Reshaping a nanobody against a Penicillium RNase III domain

A single tyrosine, the only aromatic residue at this binding site, sits in a short loop between two helices. Those helices carry a mix of greasy and charged side chains. The target is an RNase III domain-containing protein from Penicillium, possibly just one domain of it, and the binder is a 125-residue nanobody.

Target sequence: MVRQLSLSSEEEVALAQIAGYRFKNKKLLEIAIQSRGSNFLWQGNERLSVLGQTTLTMCIELIGCATGQYKVEMDASRKELASRERLIQLGRNLGLAKFIRLGNSCPGTVAPGQMLSAVQALIAAIYLDSSMDIQQIMHVLNHMGLISGTYDQVLRYVE

Starting nanobody: QVQLVESGGGLVQAGGSLRLACIASGRVSNIYLMAWFRQAPGKEREFVAAITWSGGSTYYGESVKGRFTISRDNAKNTVYLQMNRLKPEDTAVYFCAATVNFFVKLRDPENYDFWGQGTQVTVSS

This is the structural model for those sequences.
């Protein structure tokens, strides 16, 4: 039996609350929660996950610039805030496990790599759905607890 | 909400070694960086070393690189500074510091939120 790939209205509301963002195109959200090997896509959310890590890193580095960090501090912040272990733990703490679509033969437990990809893919999906709005994605990252900096800090830096 | 207590200071001959410890208590799960700073009489606080709490990445001031080693013991919420080949110019009060902020300049004492009371290290000729 192929797992249900579409989102219920209840699931959409729950994910919007987790992210602090309401999708305009829910197809992006549906892709973001698909693990590799699901029936919907051969690779599932893998392409989005690559973009999501880049998006997260860019936001961290924008804040680093805005707060006057030098290269060594920016490297340290990026390594810690965007680390595999931190993103997995955050995804579990946010309760994302119950939304992630696994393959038909998978157990009900989401593996660390599947959680990591889902967190990263969700970031990318929001970034794309918001039409690549940096302010929106930084707000989302702050809401989800991924970063502590704000878009206002970046604005003061460029003014 | 984070309290830091240093220990291990004392008097030592040039060329000797000391190991400082800094025990953290309170909301230690929020800590991003632990650091050691030192202050000699009449001088500003100087960065010595820092370590990330969860990742274990280490950073050193140029005057101590290769001689000092910062480490931590997660089970004891303790950060250590192993000081080898000590010189008279290492004489100072050594302070443990911590921050919960990921966006700091790690060598800048003004960027640290929590401080210990300091421990004296004296290196005689």
């Amino acid at each position: 039996m192929v797992r249900q790939l579409s989102l219920s209205s209840e699931e959409e509301v729950a994910l919007a609350q987790i992210a602090g963002y309401r999708f305009k195109n829910k197809k992006l959200l549906e892709i973001a929660i698909q693990s590799r090997g699901s029936n919907f896509l051969w690779q599932g959310n893998e392409r989005l996950s690559v973009l999501g890590q880049t998006t997260l890193t860019m936001c961290i580095e924008l804040i680093g610039c805005a707060t006057g960090q030098y290269k060594v501090e920016m490297d340290a912040s990026r390594k810690e805030l965007a680390s595999r272990e931190r993103l997995i733990q955050l995804g579990r703490n946010l309760g994302l496990a119950k939304f992630i679509r696994l393959g038909n033969s998978c157990p009900g437990t989401v593996a660390p790599g599947q959680m990591l990809s889902a967190v990263q893919a969700l970031i990318a999906a929001i970034y794309l759905d918001s039409s690549m709005d940096i302010q929106q994605i930084m707000h989302v990252l702050n809401h989800m607890g991924l970063i502590s900096g704000t878009y206002d800090q970046v604005l003061r830096y460029v003014e | 909400q984070v309290q830091l207590v240093e220990s291990g200071g004392g008097l030592v001959q040039a060329g000797g070694s000391l190991r400082l410890a800094c025990i953290a208590s309170g909301r230690v799960s929020n800590i991003y960086l632990m650091a050691w700073f030192r202050q000699a009489p009449g001088k500003e606080r100087e960065f010595v070393a820092a370590i990330t709490w969860s990742g274990g990445s280490t950073y050193y001031g140029e005057s101590v690189k290769g001689r000092f080693t910062i480490s931590r013991d997660n089970a004891k919420n303790t950060v250590y500074l192993q000081m080898n080949r000590l010189k008279p110019e290492d004489t100072a009060v050594y302070f443990c510091a911590a921050t919960v902020n990921f966006f700091v300049k790690l060598r800048d004492p003004e960027n640290y939120d929590f401080w210990g009371q300091g421990t004296q290290v004296t290196v005689s000729s």

Every structure and binding outcome here comes from computation, not from measurement. Residues are numbered sequentially along each chain, not by an antibody scheme.

In the starting model, the binder's CDR3 loop runs along the site from Phe102 to Leu106, while Tyr32 in CDR1 and Ser54 and Tyr59 in CDR2 add contacts nearby. Each trial makes swaps in the binder and is compared with the working design, the best one so far.

Trial 1. What is modeled here is serine 54 to leucine with phenylalanine 102 to lysine, and it appears to impair binding severely. Ser54 hydrogen-bonds to the target's Glu80, and Phe102 rests against Glu80 and Leu81. The variant has no reliable docked position, so its contacts are unknown. Leucine's side chain cannot hydrogen-bond, and lysine brings a charge near greasy Leu81, so either could be responsible.

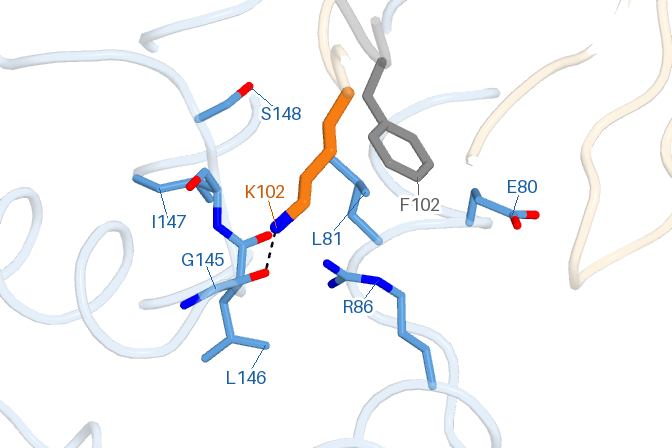
Phenylalanine 102 to lysine near the target's Glu80 and Leu81, with the old side chain in gray, the new one in orange and target residues in blue. These views use one predicted model apiece and draw its polar contacts as dashes; the description keeps to bonds found in a majority of the models.

Trial 2. With glycine 55 to alanine and leucine 106 to valine, the predicted interface is likely worse than the working design's. Gly55 only grazes the target's Glu80, while Leu106 lies against Glu73 and hydrogen-bonds to it through the backbone. The variant cannot be placed with confidence. Valine may be too short to keep that packing, or alanine may restrict a backbone that glycine leaves flexible.

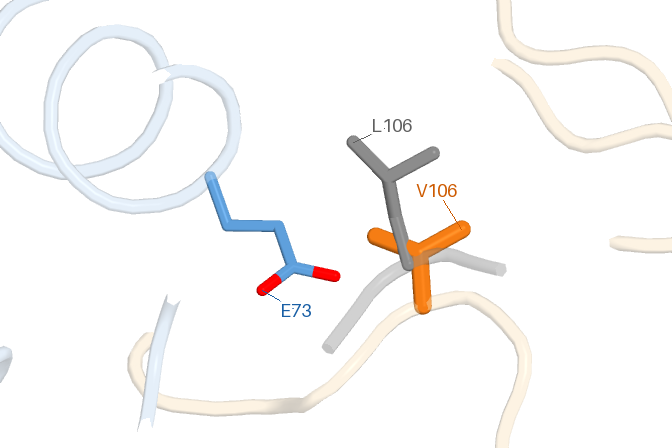
Leucine 106 to valine beside the target's Glu73.

Trial 3. For this binder, lysine 105 to glutamine with leucine 106 to alanine is predicted to hinder binding. Lys105 lies across the target's loop at Gly68 and Tyr70, and Leu106 covers Glu73. No dependable arrangement emerges after the swaps. Both shorten a contacting side chain and one removes a charge, which plausibly loosens this end of CDR3.

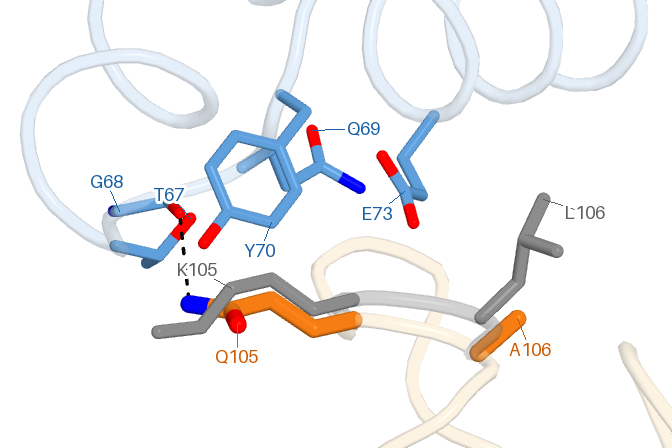
Lysine 105 to glutamine and leucine 106 to alanine, with the target's Gly68, Tyr70 and Glu73.

Trial 4. Modeling tyrosine 32 to arginine with tyrosine 59 to proline suggests a large loss of binding. Tyr32 hydrogen-bonds to the backbone of the target's Ser77 and leans on Glu80, and Tyr59 touches Val72. Arginine could in principle pair with Glu80, but the model settles on no clear complex. Two rings disappear together, and proline may also distort the binder's strand.

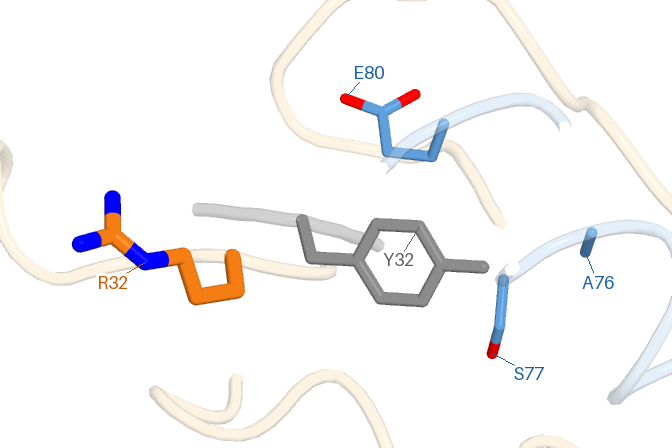
Tyrosine 32 to arginine near the target's Ala76, Ser77 and Glu80.

Trial 5. The interface predicted for phenylalanine 102 to valine with leucine 106 to histidine is likely far better than the working design's. Val102 keeps the packing against the target's Glu80 and Leu81, keeps the backbone hydrogen bond to Ser77, and now nestles against Ser77 too. His106 meets Glu73 just as leucine did. Two hydrogen bonds drop out, from position 102 to Gln69 and from Tyr32 to Ser77. Compact valine may sit closer to the helix, but the contacts hardly explain so large a gain. Both swaps join the working design.

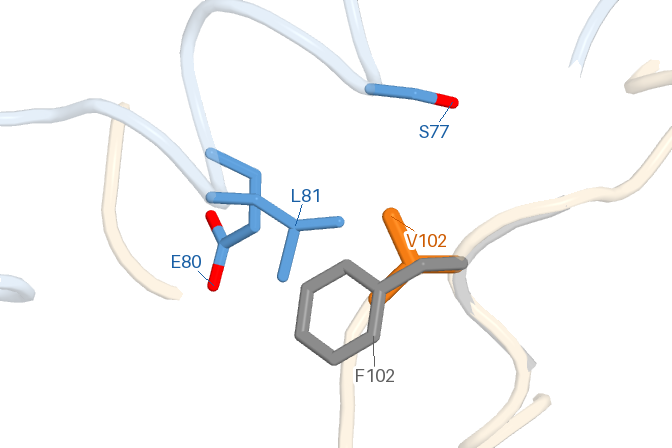
Phenylalanine 102 to valine among the target's Ser77, Glu80 and Leu81.

Trial 6. Serine 57 to threonine with phenylalanine 103 to valine is predicted to hinder binding badly. Ser57 only brushes the target's Lys79. Phe103, by contrast, fits into a largely hydrophobic pocket made of Ile60, Ile63, Thr67, Ser77, Leu81 and Ile147. The variant's placement is uncertain, but valine is greasy and much smaller, so an underfilled pocket is a reasonable inference.

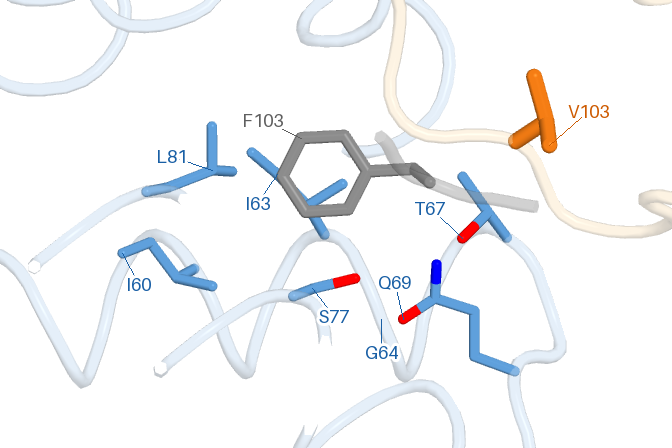
Phenylalanine 103 to valine, with the target's Ile60, Ile63, Thr67 and Leu81.

Trial 7. What is modeled next is valine 104 to alanine with aspartate 113 to glutamate, and it appears to weaken binding greatly. Val104 hydrogen-bonds to the target's Gln69 through its backbone, which alanine could also do, and Asp113 has no consistent contact with the target. Yet the variant finds no convincing fit. The contacts do not explain this, though either residue might help shape CDR3.

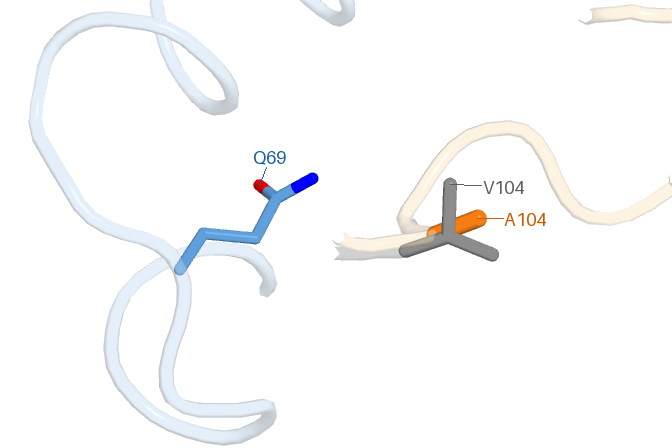
Valine 104 to alanine near the target's Gln69, with the variant laid onto the earlier design's pose.

Trial 8. With serine 57 to threonine and phenylalanine 103 to threonine, the predicted interface is likely far worse than the working design's. Again no trustworthy complex forms. Threonine is about valine's size and offers a hydroxyl to the target's Ile60, Ile63 and Leu81, which cannot bond with it. That seems a poor trade for a ring, although Thr57 is present here as in trial 6 and cannot be cleared.

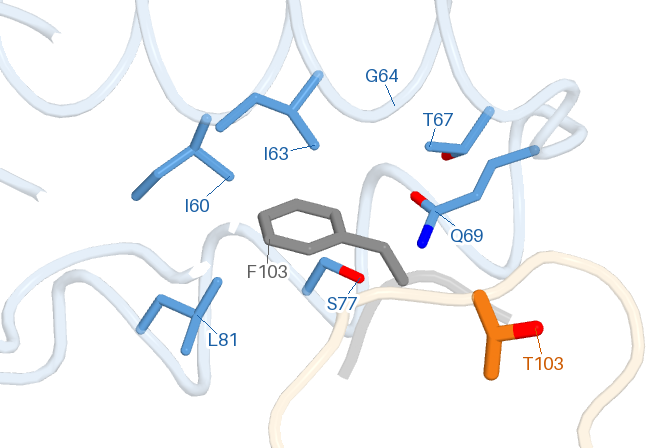
Phenylalanine 103 to threonine, with the target's Ile60, Ile63, Ser77 and Leu81.

Trial 9. For this binder, valine 104 to arginine with lysine 105 to asparagine is expected to hinder binding sharply. Val104 holds the target's Gln69 by a backbone hydrogen bond, and Lys105 rests on Gly68. The new contacts cannot be read with confidence. Asparagine may fall short of the loop, and since both smaller and larger replacements at 104 accompany losses, valine's branched shape may matter.

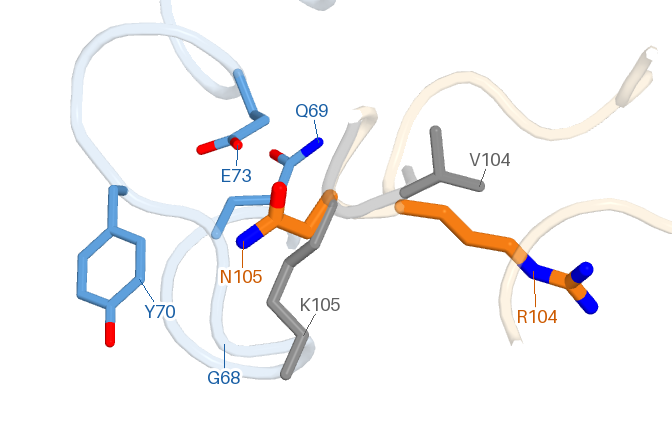
Valine 104 to arginine and lysine 105 to asparagine near the target's Gly68, Gln69 and Tyr70, with the variant laid onto the earlier design's pose.

Trial 10. In the model, serine 54 to asparagine with phenylalanine 103 to glutamine appears to impair binding heavily. The swaps disturb both the serine's hydrogen bond to the target's Glu80 and the ring's seat among Ile60, Ile63 and Leu81, and the docking becomes unreliable. Asparagine can still donate a hydrogen bond, though at a different reach, while glutamine's polar amide probably suits the pocket poorly.

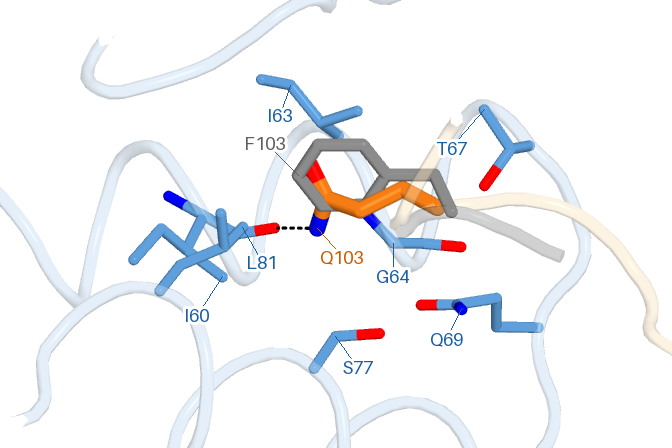
Phenylalanine 103 to glutamine, with the target's Ile60, Ile63, Thr67 and Leu81.

Trial 11. The interface computed for serine 57 to aspartate with histidine 106 to phenylalanine is likely better than the working design's. Phe106 keeps the packing and backbone hydrogen bond at the target's Glu73 and also reaches Val72. Asp57, like serine, only skims Lys79, but brings the opposite charge. Elsewhere, the binder's Tyr32 gains a hydrogen bond to the backbone of Ala76, and Lys105 picks up Gln69. Broader packing, charge attraction or both may account for the gain, and both swaps are kept.

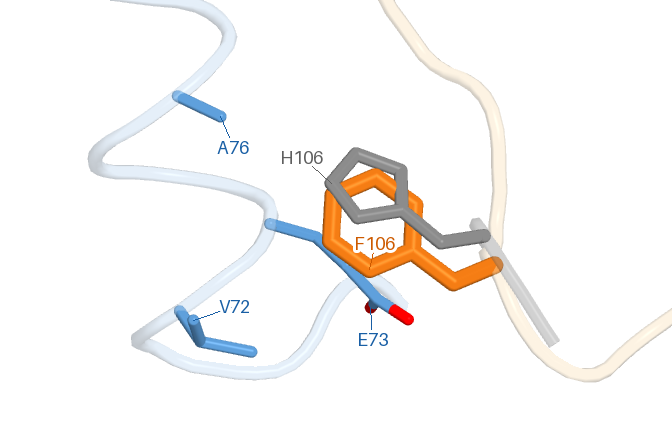
Histidine 106 to phenylalanine beside the target's Val72, Glu73 and Ala76.

Trial 12. Glycine 55 to asparagine with lysine 105 to arginine is predicted to help binding. Lysine simply rests on the target's Gly68 and Gln69. Arginine, whose flat tip has several hydrogen-bond donors, also lies against Tyr70 and bonds to both Tyr70 and the Gly68 backbone. Val102 regains its backbone bond to Gln69, while Tyr32 loses its bond to Ala76 and Phe103 loses a contact with Gln69. Asn55 makes only glancing contact with Lys79 and Glu80, so arginine looks the likelier contributor, though it is not tested alone. The working design takes both.

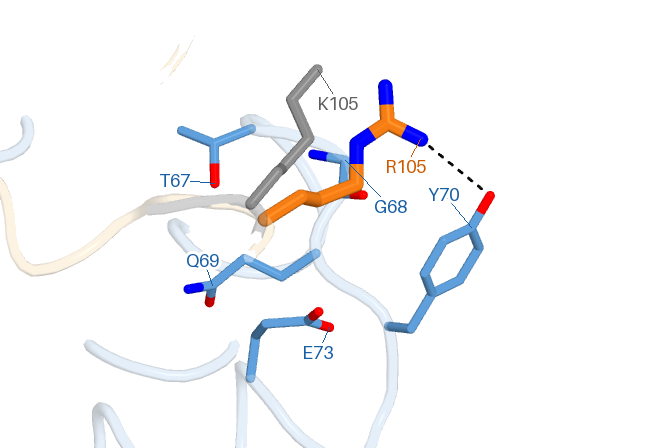
Lysine 105 to arginine, with the target's Gly68, Gln69 and Tyr70.

Trial 13. What is modeled this time is tyrosine 32 to aspartate with phenylalanine 106 to serine, and it appears to cost a great deal of binding. Tyr32 covers the target's Glu80 and Phe106 covers Glu73. Without them, no credible complex is found. Aspartate may be repelled by Glu80, and serine offers little surface for packing, echoing the small replacements at 106 in trials 2 and 3.

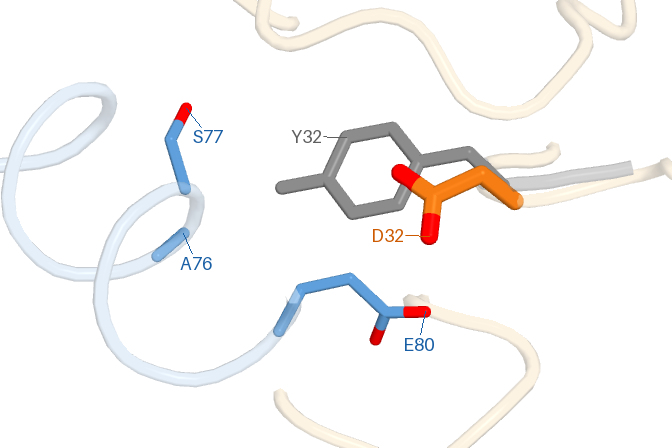
Tyrosine 32 to aspartate near the target's Ser77 and Glu80, with the variant laid onto the earlier design's pose.

Trial 14. With phenylalanine 103 to tyrosine and phenylalanine 106 to lysine, the predicted interface is likely much worse than the working design's. The two original rings occupy the target's pocket and cover Glu73, and the variant has no secure placement. Tyrosine's extra hydroxyl may find neither room nor a partner in the pocket. Lysine might be expected to attract Glu73, but any such benefit does not rescue the pair.

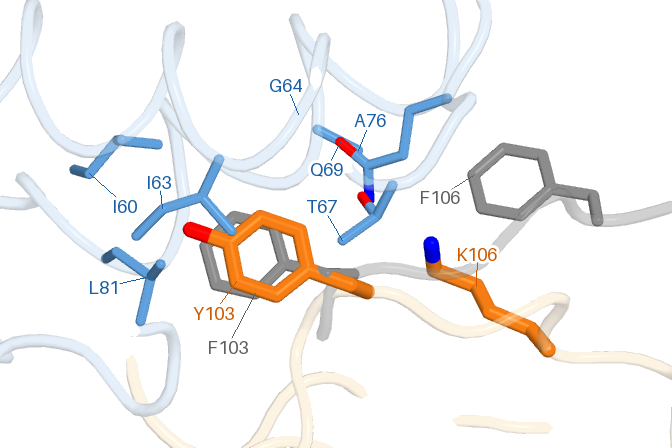
Phenylalanine 103 to tyrosine and phenylalanine 106 to lysine, with the target's Ile60, Ile63, Ala76 and Leu81.

Trial 15. For this binder, valine 102 to leucine with phenylalanine 103 to glutamine is predicted to hinder binding greatly. Leu102 keeps the backbone bond to the target's Ser77 and the contact with Leu81, but loses the bond to Gln69 and the packing on Ser77 and Glu80. Gln103 hydrogen-bonds to the backbone of Ile60, yet no longer packs against Ile60 or Thr67. The binder's Arg105 also slips off Gln69. One new hydrogen bond seems too little to repay so much lost contact.

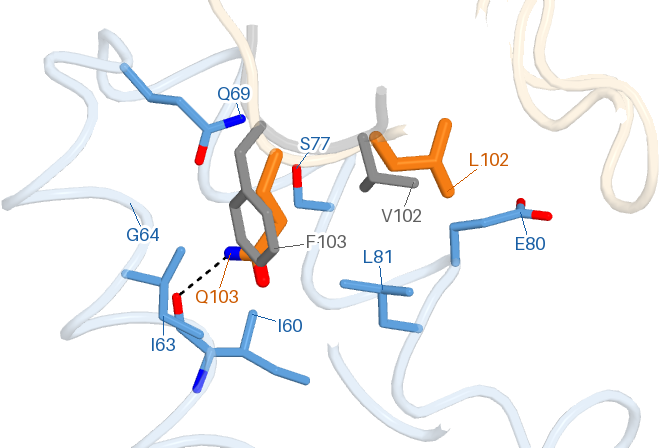
Valine 102 to leucine and phenylalanine 103 to glutamine, with the target's Ile60, Ile63, Ser77, Glu80 and Leu81.

Trial 16. Modeling phenylalanine 103 to glutamine with arginine 105 to lysine points to severely impaired binding. Gln103 again bonds to the backbone of the target's Ile60, but packs only against Ile63 and Leu81. Lys105 touches Gly68, Gln69 and Glu73, giving up Tyr70 and both of arginine's hydrogen bonds. The binder's Arg107 gains a backbone bond to Glu73, while Val102 loses its own to Gln69. Lysine serves at 105 in earlier working designs, so the glutamine is the stronger suspect for a drop this large.

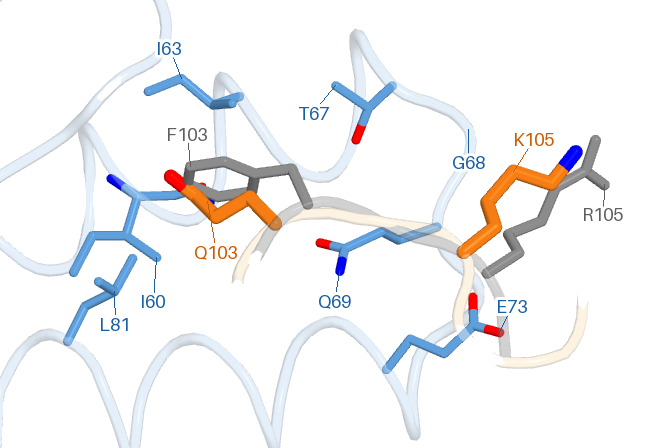
Phenylalanine 103 to glutamine and arginine 105 to lysine, with the target's Ile60, Ile63, Gly68, Gln69 and Leu81.

The best design overall comes from trial 12. It differs from the start at Asn55, Asp57, Val102, Arg105 and Phe106, and is predicted to bind far better. Its interface is modeled with confidence, and in this final model Asp57 forms a salt bridge with the target's Lys79.

Final nanobody: QVQLVESGGGLVQAGGSLRLACIASGRVSNIYLMAWFRQAPGKEREFVAAITWSNGDTYYGESVKGRFTISRDNAKNTVYLQMNRLKPEDTAVYFCAATVNVFVRFRDPENYDFWGQGTQVTVSS

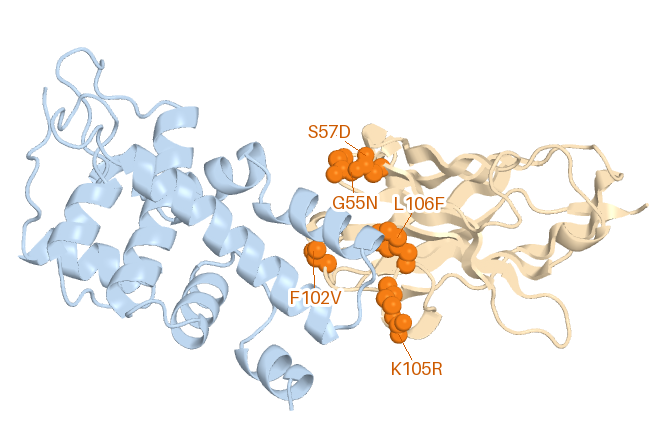
The whole final complex, with the target in pale blue, the binder in pale orange and the side chains that differ from the start as orange spheres.

So what does this target want? Because every swap comes paired with another, each preference is an inference. Above all, the predictions favor phenylalanine at binder position 103, filling the target's pocket of Ile60, Ile63, Thr67, Ser77 and Leu81. Every variant with a smaller or more polar residue there fares far worse. Around it, they favor compact valines at 102 and 104, with backbone hydrogen bonds from both to Gln69 and from 102 to Ser77. They also favor arginine at 105 to engage Gly68 and Tyr70, and a ring at 106 to cover Glu73.

Outside CDR3, the predictions favor keeping Tyr32 and Ser54 against the target's Glu80 and Tyr59 against Val72, with aspartate at 57 facing Lys79. They argue against small residues at 106, proline at 59, and trading a well-packed side chain for a charge simply because an opposite charge lies nearby.